Interviewer: The target is an Ig-like domain-containing protein from Nonomuraea, possibly just one domain of it.

Its sequence is: MKSMRAALVVGAMGAVAMMGAPASASVTAFASASTPAASVTTSAAEALVATCSKGSYRLKVIVTYINTTFGHRFSRVHWTASGGPTTVKVSLVQDRGGLPDAEFLATVITGNSGSRAISATRPMAHRVFVKLAGRNGVTSCVGQSGVV

The starting minibinder, 75 residues long, is: NNDDDGGGDEARDRRILRRMARAYMRARSKRAKKRALRRIIRELLNDGNQPVEDDIVDTYYRFIKRYVRRLRRQQ

Predicted starting complex, target first:
Amino acid sequence: MKSMRAALVVGAMGAVAMMGAPASASVTAFASASTPAASVTTSAAEALVATCSKGSYRLKVIVTYINTTFGHRFSRVHWTASGGPTTVKVSLVQDRGGLPDAEFLATVITGNSGSRAISATRPMAHRVFVKLAGRNGVTSCVGQSGVV
Amino acid sequence: NNDDDGGGDEARDRRILRRMARAYMRARSKRAKKRALRRIIRELLNDGNQPVEDDIVDTYYRFIKRYVRRLRRQQ
Repeated sequence: MKSMRAALVVGAMGAVAMMGAPASASVTAFASASTPAASVTTSAAEALVATCSKGSYRLKVIVTYINTTFGHRFSRVHWTASGGPTTVKVSLVQDRGGLPDAEFLATVITGNSGSRAISATRPMAHRVFVKLAGRNGVTSCVGQSGVV
Repeated sequence: NNDDDGGGDEARDRRILRRMARAYMRARSKRAKKRALRRIIRELLNDGNQPVEDDIVDTYYRFIKRYVRRLRRQQ
């Protein structure tokens, strides 16, 4: 009988973090070994923010997401605009490093403000950003968010 | 609000995780495992009309493989 259980107590210590499917070890930081891998980490909502402006036309887009077991789940677009009613294409885009960017969701919004539900999930390893292209009948602007 | 939106997401994620693990264990080859997972991943990516790229399948394959190994070790 060989039982070397002590080594199994090492895991993503009490974090029970995402991927850290703590189906993992150490009981001091490790709450439970039986189903901790199924410990889904609930995150506060996060946001990608993109803006652009030209003259008096100003546009701000916020895309909200949460981090889930399966990656970033993007759930809502919020927008505000000034300088006239706007039409905006909002795109969620994967930055693929040395490969062309890959748009995986696009929506067109109109009006001076509002919000709209969206739905997309991407693995945490994907680098994602928001692009926007807005116009108000007089001028246009483009912008993008940081990468998450 | 006392609605637990996180609870609904957690339950959904747990169901998907169990389904992936079952599909992984049921399939006998790596290729068959990836094929079975691809169907579930298509549902996970939502709306079902997004292509499921091979790097996404590989990412979730490695994730589920680790998860299943951990479950078996806890047996």

Where does the binder sit?

Designer: On a patch of strands and loops. The target's loop residue F70 meets side chains from all three binder helices, while target I66, R73, P123 and H126 offer further contacts. No binder here has been made or tested, so structures and binding effects alike are predictions. Each candidate is compared with the reference, the best design so far.

Interviewer: What comes of I to F at position 16?

Designer: It ranks about the same, so the starting design remains the reference. I16, in the binder's first helix, rests against target F70. The phenylalanine candidate has no reliable pose, so whether the two rings meet is unclear.

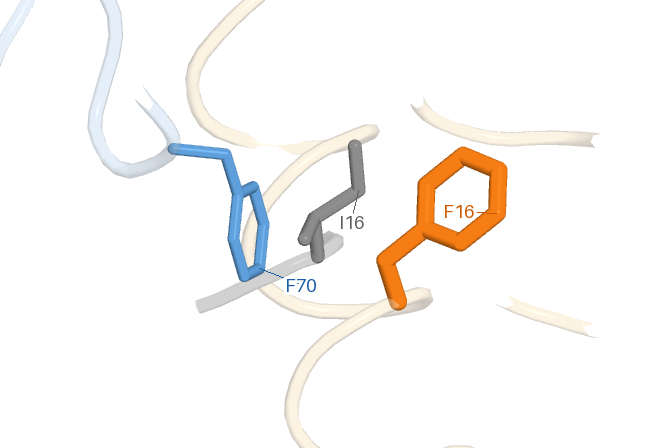
I to F at position 16, with the old side chain gray, the new one orange and target F70 blue. Dashes in these pictures mark polar contacts in a single prediction; the text counts only contacts that most of the models share.

Interviewer: And I to L at position 16, with Y to F at position 67?

Designer: That is a predicted loss, and neither swap stays. Leucine rebranches a side chain touching target F70, while binder Y67, in the third helix, has no lasting target contact. The new placement is uncertain, and the two effects cannot be separated.

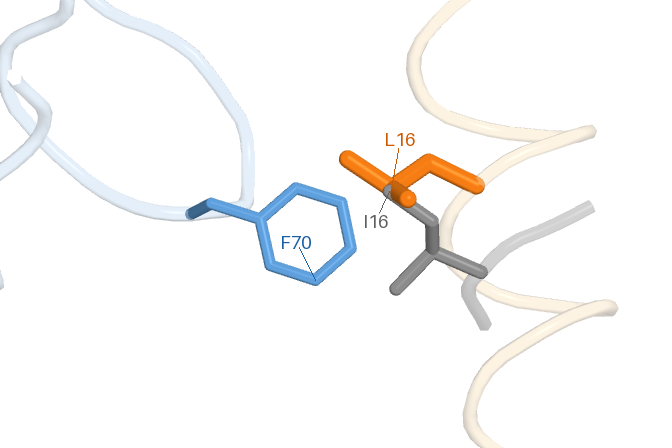
I to L at position 16, beside target F70.

Interviewer: What about D to E at position 9 and T to I at position 59?

Designer: The modelled interface improves, and both enter the reference. In the first helix, E9 keeps the salt bridge to target R73 and the packing against target I66. In the third, I59 packs against target P123, which threonine only grazes, a sensible pairing of nonpolar surfaces. The binder also shifts, and its D55 gains a hydrogen bond to target H126. Either swap could be responsible.

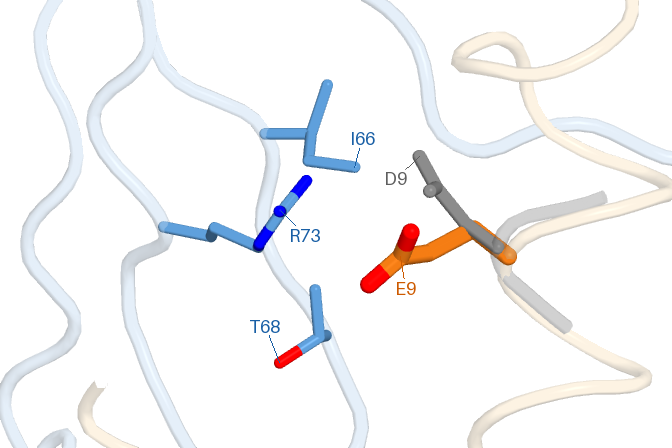
D to E at position 9 near target I66, T68 and R73, with the old binder laid onto the new pose.

Interviewer: D to Y at position 13, together with E to R at position 53?

Designer: Predicted affinity falls sharply, so both are dropped. Binder D13, in the first helix, hydrogen-bonds to the backbone of target T69 and touches target F70. The binder's loop residue E53 brushes target H126. Added bulk or reversed charge might interfere, but no dependable pose shows which.

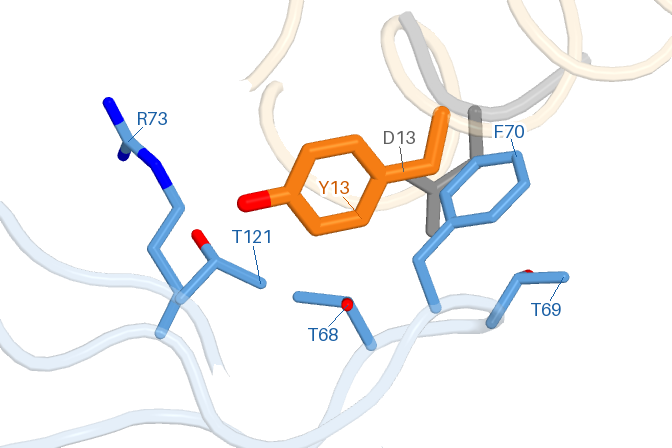
D to Y at position 13, overlaid on the earlier pose, with target T68, T69, F70, R73 and T121.

Interviewer: How do D to V at position 4 and Y to F at position 60 fare?

Designer: They rank far worse, and the reference stands. The binder's loop residue D4 has no consistent partner, but its third-helix Y60 lies against target F70 and P123 and hydrogen-bonds to the F70 backbone. Losing that hydroxyl is the likelier cause, though the swaps come together and the pose is unresolved.

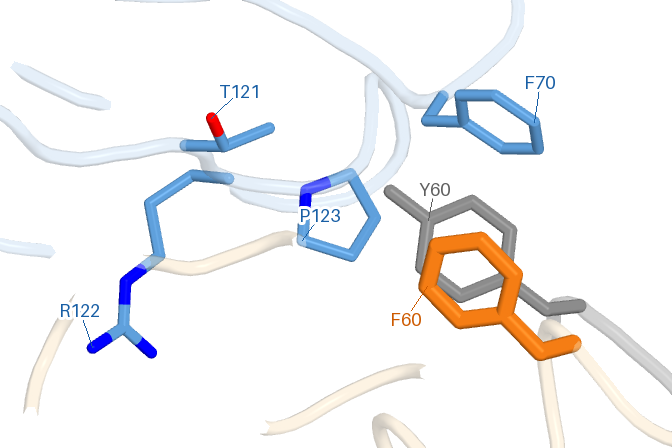
Y to F at position 60, with target F70, T121, R122 and P123.

Interviewer: Take E to D at position 9 with I to E at position 56.

Designer: The pair is expected to hurt badly and is discarded. One swap shortens the acid paired with target R73. The other puts a charge where the third helix leans on target H126. Partly burying that charge could be costly, but there is no trustworthy pose to check.

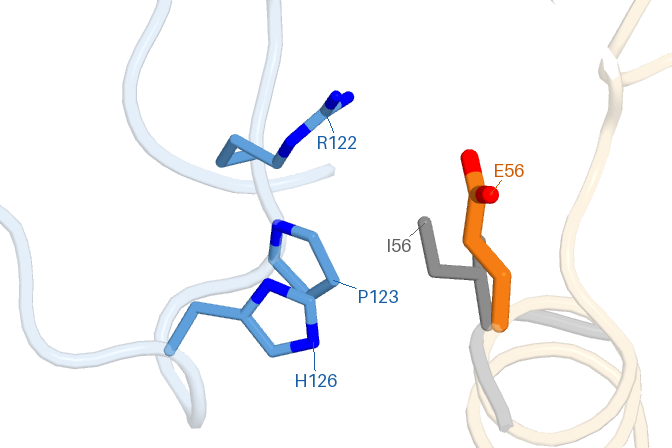
I to E at position 56, overlaid on the earlier pose, with target R122, P123 and H126.

Interviewer: What happens with E to Q at position 53 and Q to K at position 74?

Designer: Predicted affinity rises, making this the reference. The binder shifts, and its Q53 lightly touches target Q94 as well as H126. Position 74, in the third helix, has no steady contact before or after. Both swaps make the binder more positive, but these faint contacts do not explain the gain.

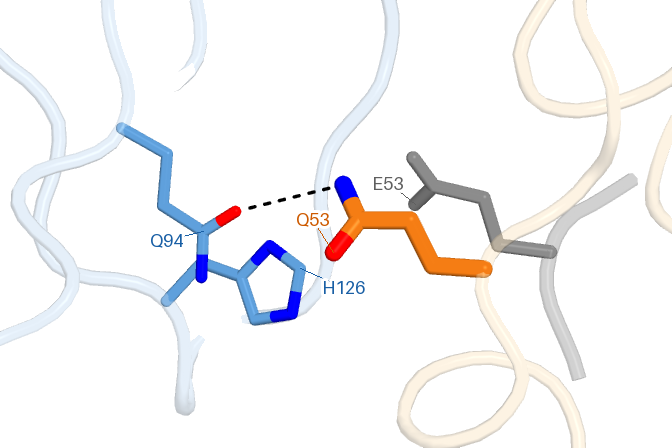
E to Q at position 53, with target Q94 and H126.

Interviewer: And I to A at position 56?

Designer: The ranking is essentially unchanged, and isoleucine stays. It packs against target P123 and H126, whereas alanine, in a shifted pose, only skims H126. That packing appears dispensable.

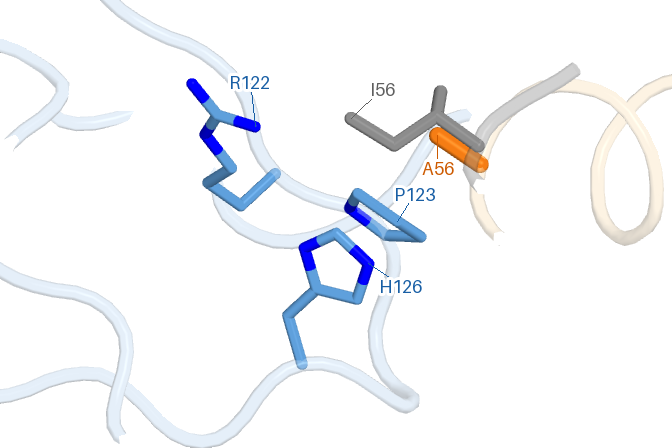
I to A at position 56, with target R122, P123 and H126.

Interviewer: What does F to M at position 63 do?

Designer: It brings a predicted gain and joins the reference. This third-helix side chain moves from target T69 to target F70 as the pose adjusts. Flexible, nonpolar methionine may fit more easily among the binder residues already surrounding that ring.

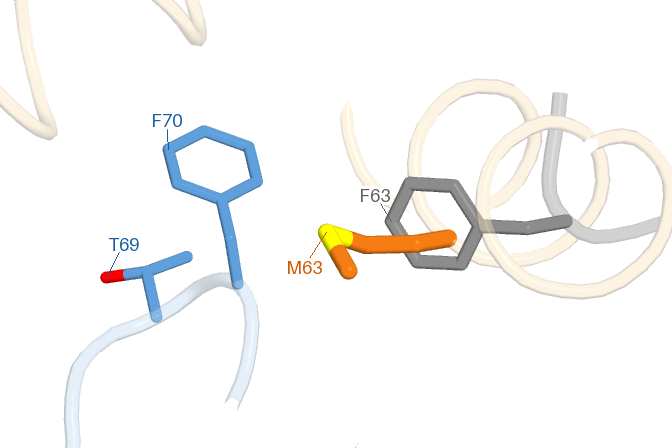
F to M at position 63, with target T69 and F70.

Interviewer: How about I to P at position 16?

Designer: The modelled interface deteriorates severely, so isoleucine remains. Its contact with target F70 comes from within the first helix, where proline cannot donate the usual backbone hydrogen bond. A distorted helix is a plausible cause, though the candidate cannot be placed reliably.

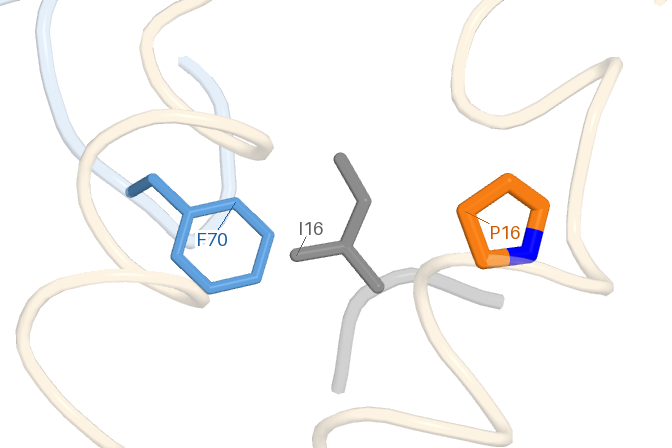
I to P at position 16, overlaid on the earlier pose, with target F70.

Interviewer: L to N at position 17, plus Q to E at position 53?

Designer: A large predicted loss, so neither is kept. Binder L17, in the first helix, contacts target F70, and in the current reference Q53 hydrogen-bonds to target Q94. Polar asparagine may suit the ring poorly, and glutamate may disturb that bond. With the pose unsettled, both remain possible.

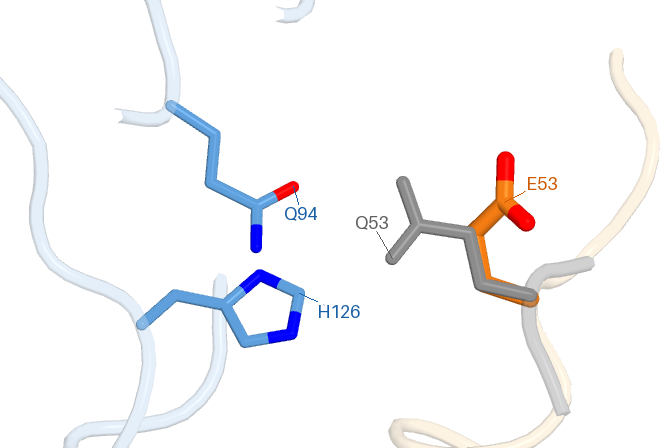
Q to E at position 53, overlaid on the earlier pose, with target Q94 and H126.

Interviewer: What about E to D at position 9 alone?

Designer: Predicted affinity holds roughly steady, and the reference keeps glutamate. Either acid touches target I66 and forms a salt bridge with target R73, so length seems to matter little. That points toward positions 59 and 56 in the earlier paired swaps, although the surrounding sequence now differs.

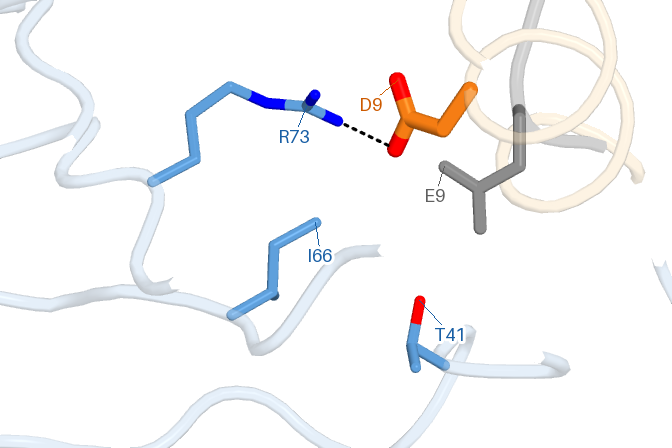
E to D at position 9, with target T41, I66 and R73.

Interviewer: And I to Y at position 16 with L to F at position 45?

Designer: That candidate ranks far worse and is set aside. Binder I16 meets target F70, while L45, in the second helix, grazes target A120, T121 and R122. Both swaps add bulky rings, and no clear pose emerges. Since phenylalanine at position 16 is neutral in the starting design, tyrosine's hydroxyl or the ring at 45 seems more suspect than size at 16.

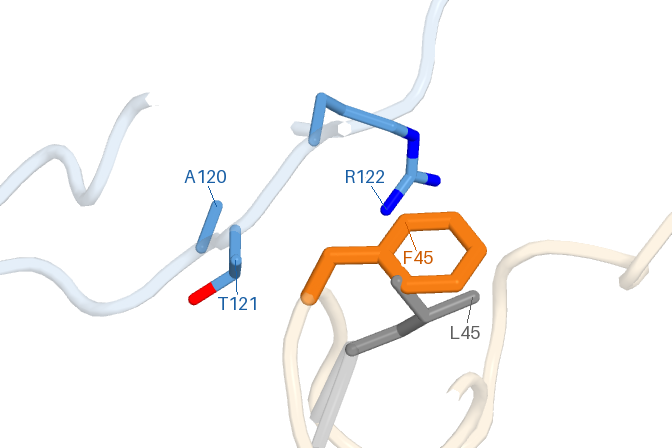
L to F at position 45, overlaid on the earlier pose, with target A120, T121 and R122.

Interviewer: What follows from L to Y at position 45?

Designer: Predicted affinity falls steeply, and leucine stays. Tyrosine actually makes closer contact, lying against target T121, R122 and P123, with a backbone-to-backbone hydrogen bond to T121. Meanwhile, binder N46 loses its hydrogen bond to target S119. Accommodating the ring may strain the adjoining loop, though the contacts hardly account for so large a loss.

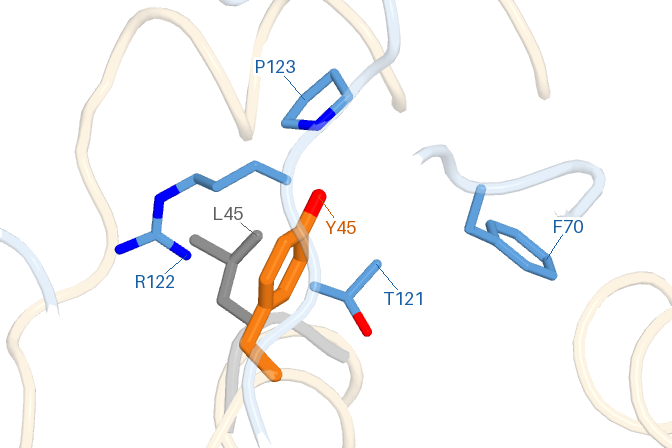
L to Y at position 45, with target F70, T121, R122 and P123.

Interviewer: Consider L to E at position 45 with N to V at position 46.

Designer: Together they are expected to hurt, so the reference is unchanged. In a shifted pose, binder E45 forms a salt bridge with target R122, but binder D47 loses its own, gaining a hydrogen bond to the backbone of target S119. In the binder's loop, V46 packs against S119 without asparagine's hydrogen bond. The new salt bridge may simply displace an existing one.

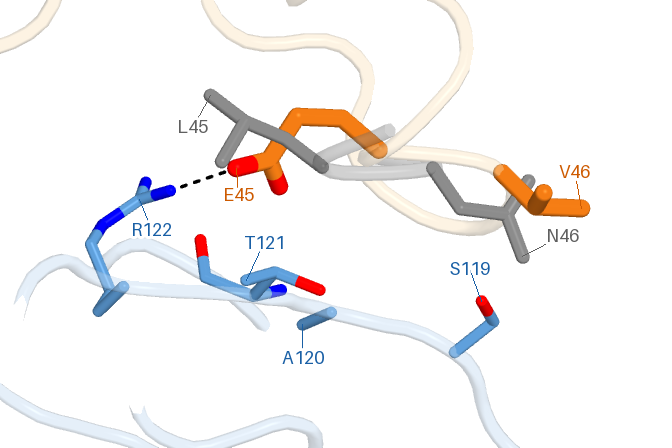
L to E at position 45 and N to V at position 46 near target S119, A120, T121 and R122, with the old binder laid onto the new pose.

Interviewer: How does R to L at position 12 fare?

Designer: It ranks far worse, so arginine is retained. This first-helix residue sits near target R73, and removing a like charge might seem helpful. Yet the leucine candidate has no convincing pose, and the contacts do not explain why.

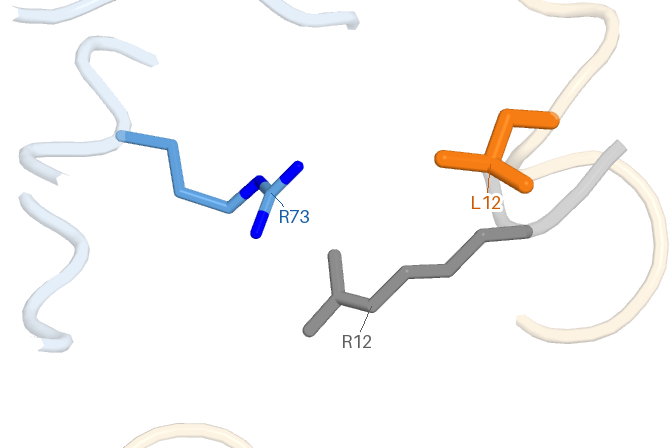
R to L at position 12, overlaid on the earlier pose, with target R73.

Interviewer: And I to A at position 16?

Designer: The predicted loss is large, and the swap is dropped. The binder shifts, and alanine makes no lasting contact where isoleucine reaches target F70. A lone methyl group is probably too short to cover that part of the ring.

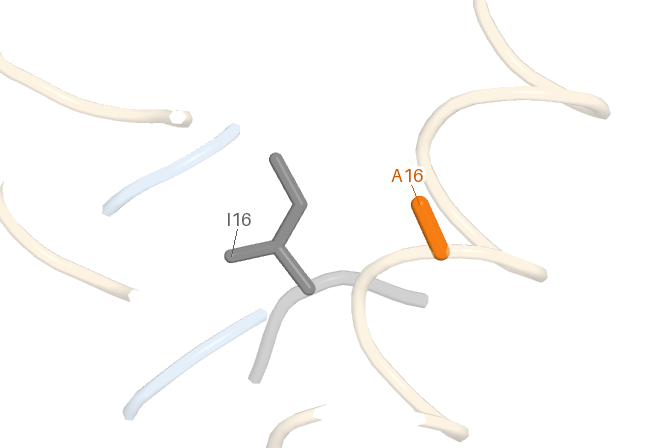
I to A at position 16, with the old binder laid onto the new pose and no target residue close enough to draw.

Interviewer: What about D to S at position 4 and E to H at position 10?

Designer: There is no clear predicted change, and neither is carried forward. Position 4 still lacks a steady partner. In the first helix, H10 touches target T41 and hydrogen-bonds to its backbone, where glutamate has no consistent contact. Binder L17 also gains contact with target T69. These additions apparently contribute little overall.

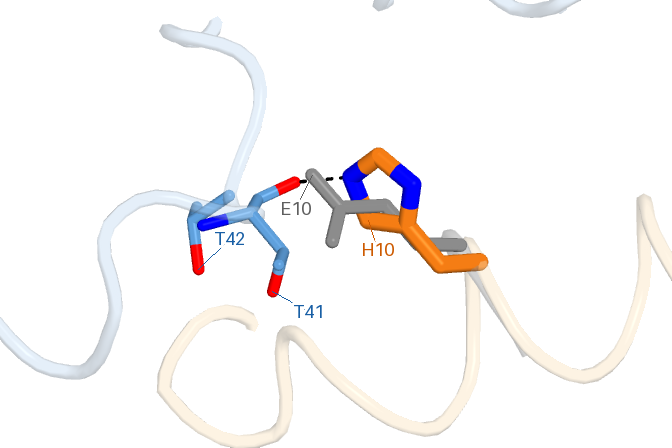
E to H at position 10, with target T41 and T42.

Interviewer: What does I to V at position 16 do?

Designer: It ranks about level, leaving isoleucine in place. Valine still rests against target F70. It branches at the same carbon as isoleucine, which may preserve the fit despite its smaller size.

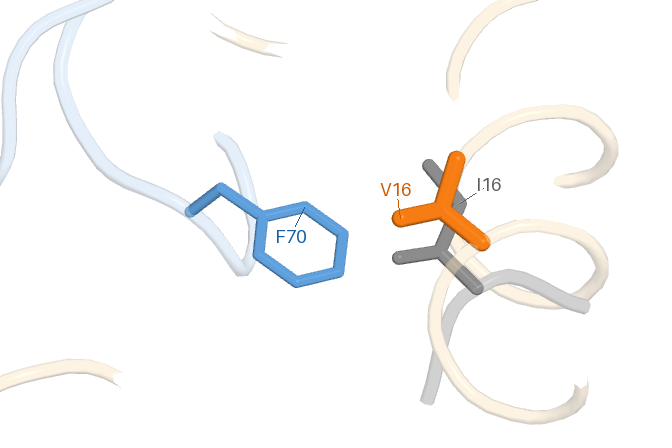
I to V at position 16, beside target F70.

Interviewer: Which design is best overall?

Designer: The one carrying D to E at position 9, E to Q at 53, T to I at 59, F to M at 63 and Q to K at 74. It ranks far better than the start, and its interface is predicted with confidence.

Its sequence is: NNDDDGGGEEARDRRILRRMARAYMRARSKRAKKRALRRIIRELLNDGNQPVQDDIVDIYYRMIKRYVRRLRRKQ

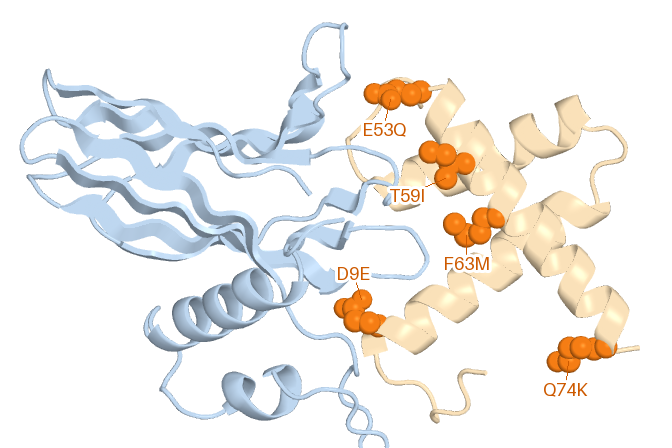
The whole final complex, with the target pale blue, the binder pale orange and side chains that differ from the start as orange spheres.

Interviewer: So what does this target want from a binder?

Designer: The predictions favor a nonpolar cradle around target F70, built from binder I16, L17, M20, L44 and M63, with Y60 adding both a ring and a hydrogen bond to the target backbone. Valine also serves at 16. Beside that cradle, binder I59 covers target P123, while position 56 tolerates isoleucine or alanine.

Around the edge, they favor either acid at position 9 for target R73, and keeping arginine at 12. The best model also pairs binder D13, N46, D47, Q53 and D55 with target T69, S119, R122, Q94 and H126, respectively, though no swap isolates those bonds.

They disfavor proline or alanine at 16, leucine at 12 and tyrosine at 45. Paired swaps add more tentative warnings against bulk at 13, a polar residue at 17, charge at 53 or 56, and losing the hydroxyl at 60. An added contact alone is no assurance of a predicted gain, especially when it displaces a neighbor's.